The surface covered by the binder lay on the Stage 0 sporulation protein A homolog, and took in a proline-rich loop, a neighboring helix and strand, and the end of the last helix with its short tail. The binder was a nanobody (VHH). All structures and binding effects described here were predicted by computation, and none was measured.

Target sequence: MKTVLIIEDNPTNAKLVRDILQLHGYNTLEATTAQLGITLAKEKRPDLIVMDIGLPGMDGLTATQLLKTDPVTAPIPILALTAYAMKGDAEKCFAAGCSAYLPKPISITGLLTQVKLLSGD

Starting nanobody: EVQLVESGGGVVQPGGSLRLSCAASGFTIRFGRMYWYRQAAGIERELIASIDFVGQANYVDSVKGRFTISRDNSENTMYLQMNSLRAEDTGLYYCAALTPSRTRPNKYYWGQGTLVTVSS

Structure prediction before any mutation:
């Protein structure tokens, strides 16, 4: 069973992602800040991170860069969630080290497909 | 130095087939997870297929049943067999690798891409 860390400050978005993933057989961990998310990633070593790019304080791109510079967390794939699906936004995510990207609002099928591709389940 | 080089792109008619290759150097693919992405004109790069170190493959719905990702550890090469090609499959195809933590754990490694054009 794969474990997915959800880093999202919006409780409605976090609940949506959690419920979809749990219904489909994934364990989930949640963090409402980038800092807590980085801590949980190091401690629990999830199989995948779902990262809201638009986090307050330390944003998700900065959090992604930090995760990718630490050898403990660098191997963990990161699926970015973003409010935009415009040109250049995905490239910023990839440059920071994200493995894939989904626009909001999140489609159930899109989320499950990307999680399966990245985590191998 | 890590390098991924894609090849096998070209022009093909709808319904045709192509086989893309992704040759790795500077690391072994044996223990890594490998990916294929595509980028159509005016659209962001999208992840379409993955294969893990034991050969388990996953695909997006739009290519499932038509594309097959595979790996040959002895040739240090990953492949994408593309069948029943459609006009919407036109784009630049990239391979990428996420290796285990022992080599280059800090980033994805990307190829430069190979162009696939599906036109009548």
């Amino acid at each position: 069973m794969k474990t997915v860390l959800i880093i999202e400050d919006n409780p409605t978005n976090a609940k949506l992602v959690r419920d979809i993933l749990q219904l489909h057989g994934y364990n989930t961990l949640e963090a409402t800040t980038a800092q807590l998310g980085i801590t949980l990633a190091k401690e629990k070593r999830p199989d995948l991170i779902v990262m809201d790019i638009g986090l307050p304080g330390m944003d998700g791109l900065t959090a992604t860069q930090l995760l990718k510079t630490d050898p403990v967390t660098a191997p963990i794939p990161i699926l970015a969630l973003t409010a935009y699906a415009m040109k250049g936004d995905a490239e910023k995510c990839f440059a920071a080290g994200c493995s894939a990207y989904l626009p909001k609002p999140i489609s159930i099928t899109g989320l499950l497909t990307q999680v399966k591709l990245l985590s191998g389940d | 130095e890590v390098q991924l080089v894609e090849s096998g792109g070209g022009v093909v008619q709808p319904g045709g087939s192509l086989r893309l290759s992704c040759a790795a150097s500077g690391f072994t693919i044996r223990f890594g997870r490998m990916y294929w992405y595509r980028q159509a004109a005016g659209i962001e790069r999208e992840l379409i297929a993955s294969i893990d170190f034991v050969g388990q493959a996953n695909y997006v719905d739009s290519v499932k049943g038509r594309f097959t990702i595979s790996r040959d550890n002895s040739e240090n090469t990953m492949y994408l067999q593309m069948n029943s090609l459609r006009a919407e499959d036109t784009g630049l195809y990239y391979c990428a690798a996420l290796t285990p933590s022992r080599t280059r754990p800090n980033k994805y490694y990307w190829g430069q891409g190979t162009l696939v054009t599906v036109s009548s």

Residues are numbered sequentially along each chain, not by an antibody scheme. A script chose the replacements, all in the binder, and each variant was built on and compared with the template, the best design up to that point.

## Variant 1: positions 98 and 108

The CDR3 replacements L98->R and Y108->F were together computed to be favorable, and the variant became the template. The starting nanobody could not be placed reliably on the target. Now R98 hydrogen-bonded to the backbone of target P75 and lay against P77 in the same loop, while F108 rested on target S99. Arginine can donate hydrogen bonds to exposed carbonyls, as a leucine side chain cannot, but the two replacements were not separated.

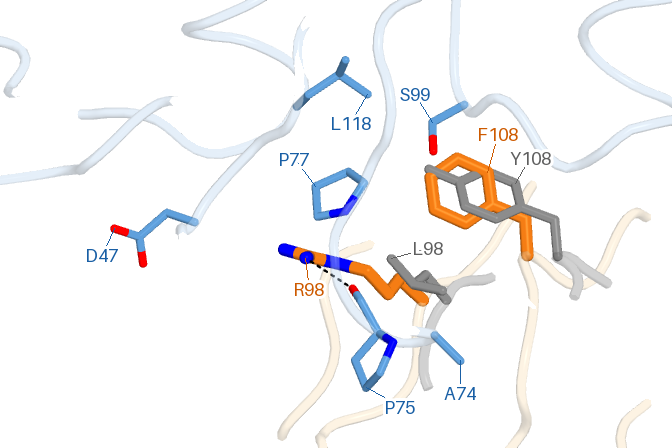
L98->R and Y108->F, with old side chains in gray, new ones in orange, and target residues including P75, P77 and S99 in blue. The close-ups each come from a single predicted structure, whose polar contacts are dashed; some don't hold up in repeat predictions, and the text doesn't count them.

## Variant 2: positions 50 and 58

In CDR2, S50->K with N58->L was computed to be strongly unfavorable. In the template, S50 touched target L117 and hydrogen-bonded to its backbone, and N58 lay against target K116 and L117. The variant had no dependable placement and was dropped. A long lysine may not have fitted where serine approached the helix end, although the leucine could also have been responsible.

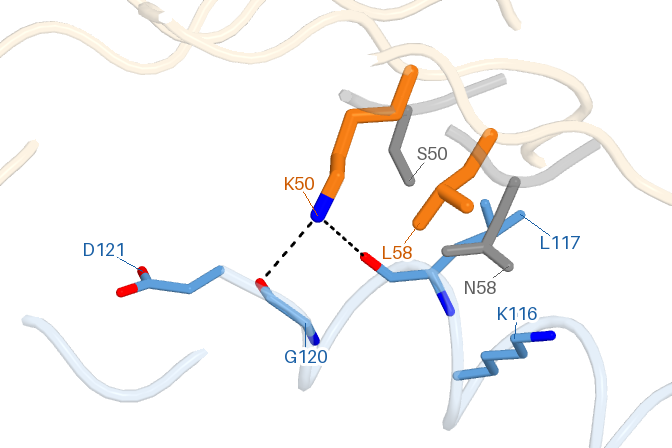
S50->K and N58->L beside target K116, L117, G120 and D121.

## Variant 3: position 108

F108->G, in CDR3, was computed to be unfavorable by a wide margin. The phenyl ring had rested on target S99, and without it no convincing complex emerged. Glycine both removes packing surface and loosens the backbone, and either effect may have mattered. The template kept F108.

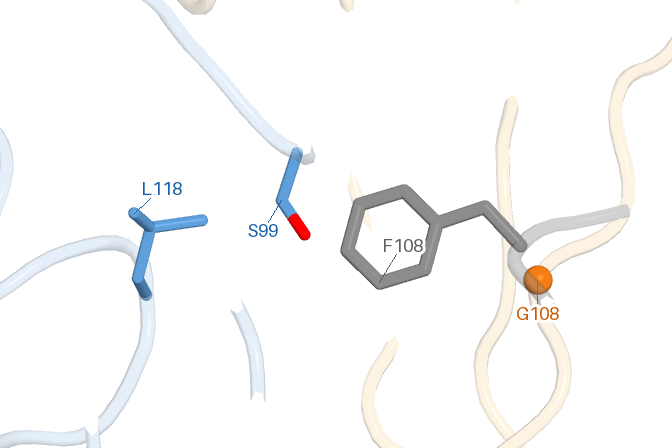
F108->G near target S99 and L118, with the variant laid onto the template's pose.

## Variant 4: position 107

The CDR3 replacement K107->G was computed to be favorable and was carried forward. Lysine had made no lasting target contact, and glycine only grazed target A74 and P75. Elsewhere, binder R33 gained a hydrogen bond to the backbone of target G120, and binder R98 one to the backbone of target D47, although R33 also came near the like charge of target K2. Losing the side chain may have let the binder settle more closely.

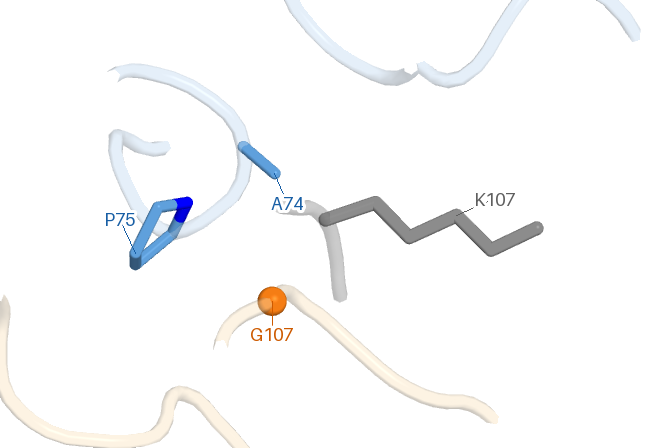
K107->G near target A74 and P75, with the old binder laid onto the new pose.

## Variant 5: positions 35 and 107

Combining Y35->R in CDR1 with G107->S was computed to be highly unfavorable, so the template stood. Y35 had pressed against target L118 and hydrogen-bonded to its backbone, while G107 skimmed the target's proline-rich loop. The variant could not be positioned with confidence. Exchanging a ring for a flexible charge, or adding a side chain beside the loop, could each account for this.

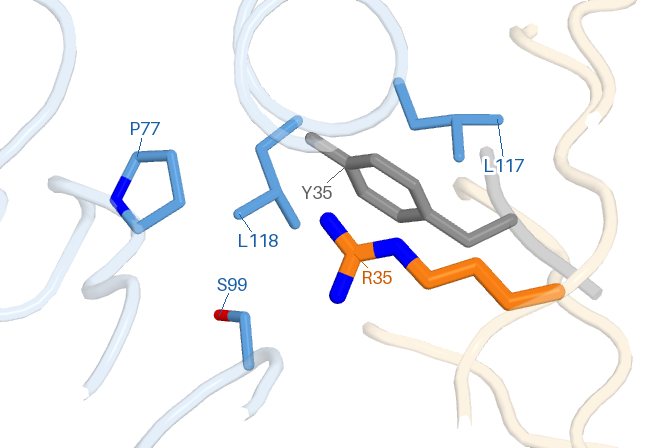
Y35->R among target P77, S99, L117 and L118.

## Variant 6: position 52

D52->H, in CDR2, was computed to be unfavorable and was not retained. Aspartate had no persistent target contact, whereas histidine formed a hydrogen bond to target D121, against which binder Q56 also came to rest. These added contacts did not explain the result. A new hydrogen bond need not be a net gain, since both partners must give up bonds to water.

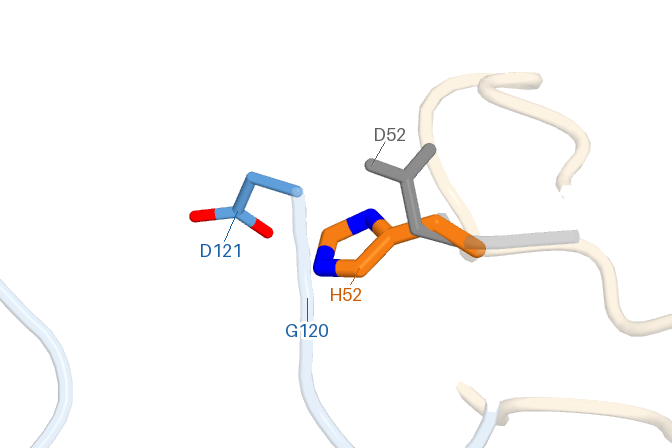
D52->H beside target G120 and D121.

## Variant 7: position 99

The effect of T99->R in CDR3 was computed to be about neutral, and the template was unchanged. Threonine and arginine each only brushed target P75. The added length and charge apparently found no partner.

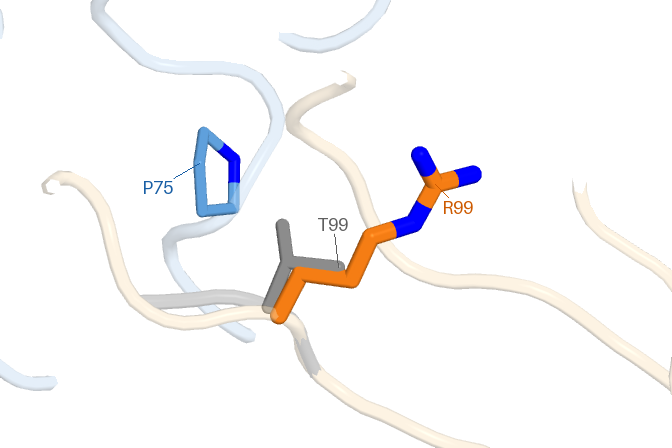
T99->R next to target P75.

## Variant 8: position 52

D52->S was computed to be favorable, and serine entered the template. Where aspartate had made no stable contact, serine lightly touched target D121, and binder Q56 packed against that residue too. Removing a negative charge near the acidic end of the target may have helped. Histidine, however, had also removed the charge and brought in Q56, so the small size of serine probably mattered as well.

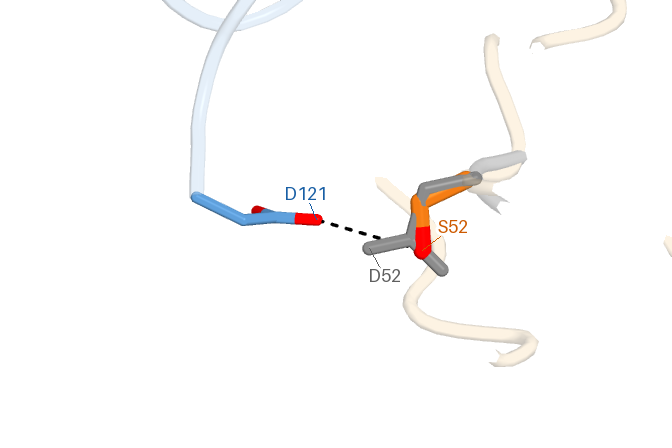
D52->S next to target D121.

## Variant 9: positions 58 and 107

Together, N58->D and G107->I were computed to be strongly unfavorable, and neither was kept. N58 had lain on target K116 and L117, and G107 had grazed target A74 and P75, but the variant gave no reliable complex. Both variants that restored a side chain at binder position 107 fared badly, consistent with a need for glycine's size or backbone freedom. Each carried a second replacement, however, so the cause remained open.

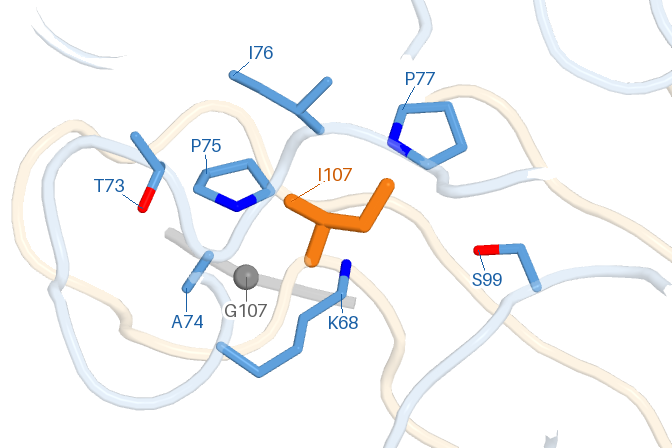
G107->I near target A74, P75, I76 and P77, with the variant laid onto the template's pose.

## Variant 10: positions 35 and 52

The variant carrying Y35->F and S52->K was computed to be very unfavorable and was discarded. F35 still packed against target L118 but lacked the hydroxyl to bond with its backbone. K52 lay on target G120, whereas serine had brushed target D121. Binder Q56 lost its packing on D121, and binder N106 its hydrogen bond to the backbone of target P71, while binder R98 regained one to the backbone of target P75. The missing hydroxyl and the larger residue at 52 were both plausible causes.

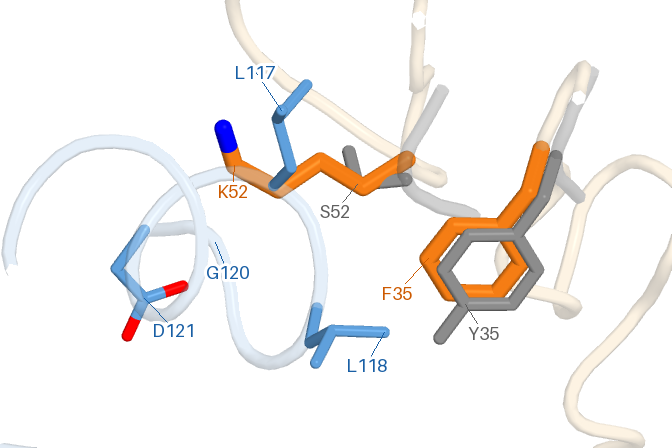
Y35->F and S52->K with target L117, L118, G120 and D121.

## Variant 11: position 106

In CDR3, N106->P was computed to be favorable and gave the next template. Asparagine had hydrogen-bonded to the backbone of target P71 and rested against target P75. Proline gave up the bond but kept the packing, and binder R98 gained a hydrogen bond to the P75 backbone. Proline restricts its own backbone, and may have held CDR3 in a shape suited to the target loop.

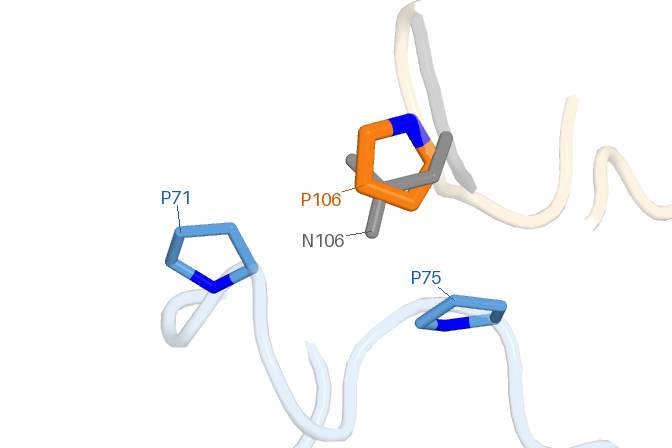
N106->P beside target P71 and P75.

## Variant 12: positions 50 and 98

S50->I with R98->K was computed to be highly unfavorable, leaving the template as it was. S50 had bonded to the backbone of target L117. R98 had bonded to the backbones of target D47 and P75 while lying against target P75 and P77. No trustworthy placement was found for the variant. Isoleucine has no hydroxyl, and lysine keeps the charge of arginine without the broad guanidinium group that can bridge carbonyls, so either could have done the damage.

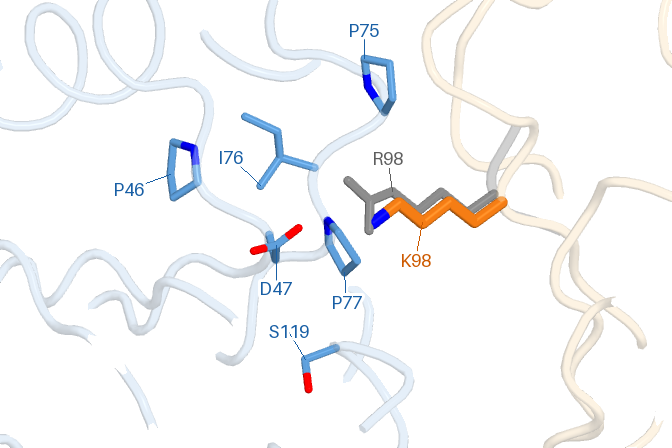
R98->K among target residues including D47, P75 and P77.

## Variant 13: position 33

The CDR1 replacement R33->L was computed to be strongly unfavorable and was set aside. Arginine had hydrogen-bonded to the backbones of target L118 and G120 and packed against target L118 and S119. Leucine lay on target S119 and G120 but made neither bond. Binder N58 gained a hydrogen bond to the backbone of target D121, which apparently did not compensate.

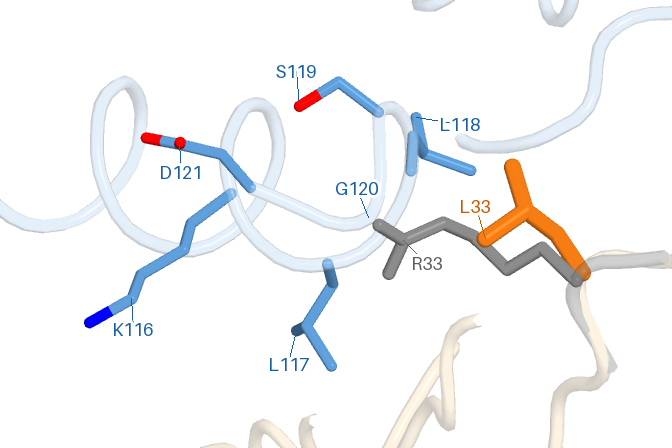
R33->L beside the target segment from K116 to D121.

## Variant 14: position 33

R33->I was computed to be unfavorable, and arginine stayed. Isoleucine made only glancing contact with target L118, S119 and G120, and both hydrogen bonds were again lost. Binder S52 gained packing on target G120 and binder N58 a bond to the backbone of target D121, while binder Q56 lost its packing on D121. The two hydrophobic replacements suggested that arginine's hydrogen bonds outweighed any repulsion from target K2. The contacts did not show why isoleucine cost less than leucine.

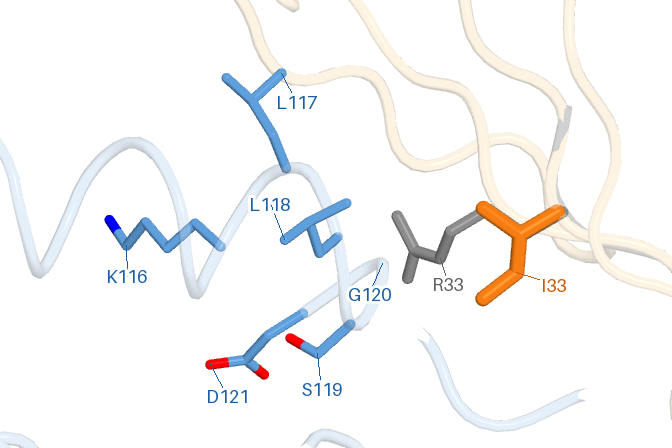
R33->I with target residues including L118, S119 and G120.

## Variant 15: positions 99 and 105

The CDR3 pair T99->V and P105->R was computed to be favorable, and both joined the template. Valine, like threonine, only brushed target P75, and neither residue at 105 held a target contact. Binder F108 lost its packing against target P77. The contacts therefore offered no explanation, and neither replacement could be credited alone.

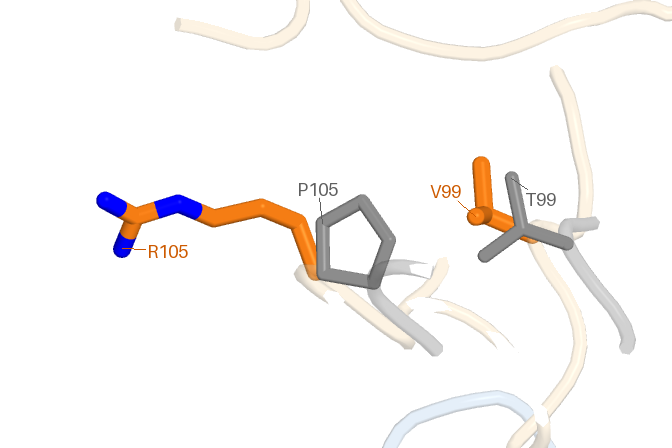
T99->V and P105->R, with no target residue close enough to be drawn.

## Variant 16: position 56

Q56->R, in CDR2, was computed to be essentially neutral and was not adopted. Both side chains merely grazed target D121, and arginine formed no salt bridge with it. Binder R33 gained a hydrogen bond to the backbone of target K116, without evident benefit.

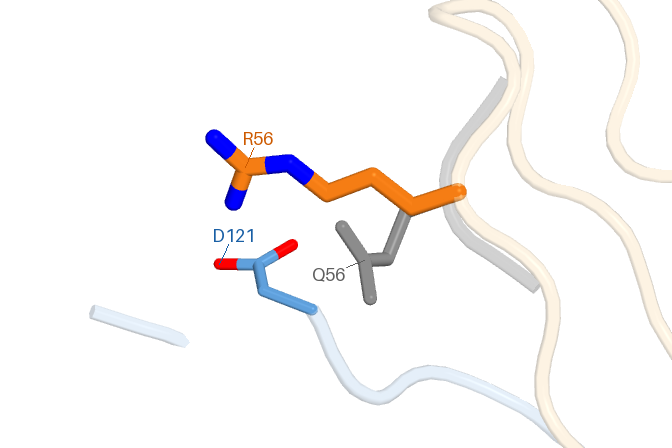
Q56->R next to target D121.

## The resulting interface

The best design was variant 15, computed to be far more favorable than the start and modelled in a confident complex. It carried D52->S, L98->R, T99->V, P105->R, N106->P, K107->G and Y108->F.

Final nanobody: EVQLVESGGGVVQPGGSLRLSCAASGFTIRFGRMYWYRQAAGIERELIASISFVGQANYVDSVKGRFTISRDNSENTMYLQMNSLRAEDTGLYYCAARVPSRTRRPGFYWGQGTLVTVSS

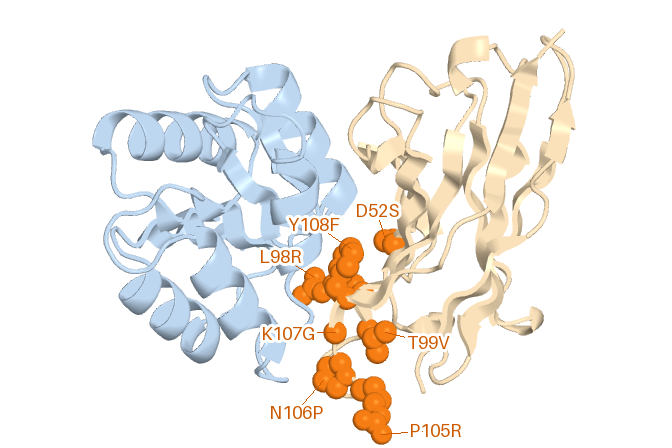
The whole final complex, with the target in pale blue, the binder in pale orange, and side chains that differ from the start as orange spheres.

The binder's framework supplied a part of the interface that was never varied. Its Y37 hydrogen-bonded to the backbone of target S99, and its Q39 to target E91. Binder E44 lay on target A90 and Y101, binder R45 and W110 on target F94, and binder L47 on target L117 and L118.

In the CDRs, the predictions favored side chains that hydrogen-bonded to exposed target backbone while packing beside it. Binder R33, Y35 and S50 did so at the end of the last helix and its tail, with N58 packed alongside, and binder R98 did so at the proline-rich loop. Of these, only R33 was tested alone. The predictions also favored an aromatic ring at binder position 108, proline at 106, glycine at 107 and a small, uncharged serine at 52, while arginine at 56 or 99 added nothing. They weighed against aliphatic residues at 33, loss of the ring at 108 and histidine at 52, and, on the weaker evidence of paired replacements, against disturbing 35, 50, 58 or 98 or restoring a side chain at 107.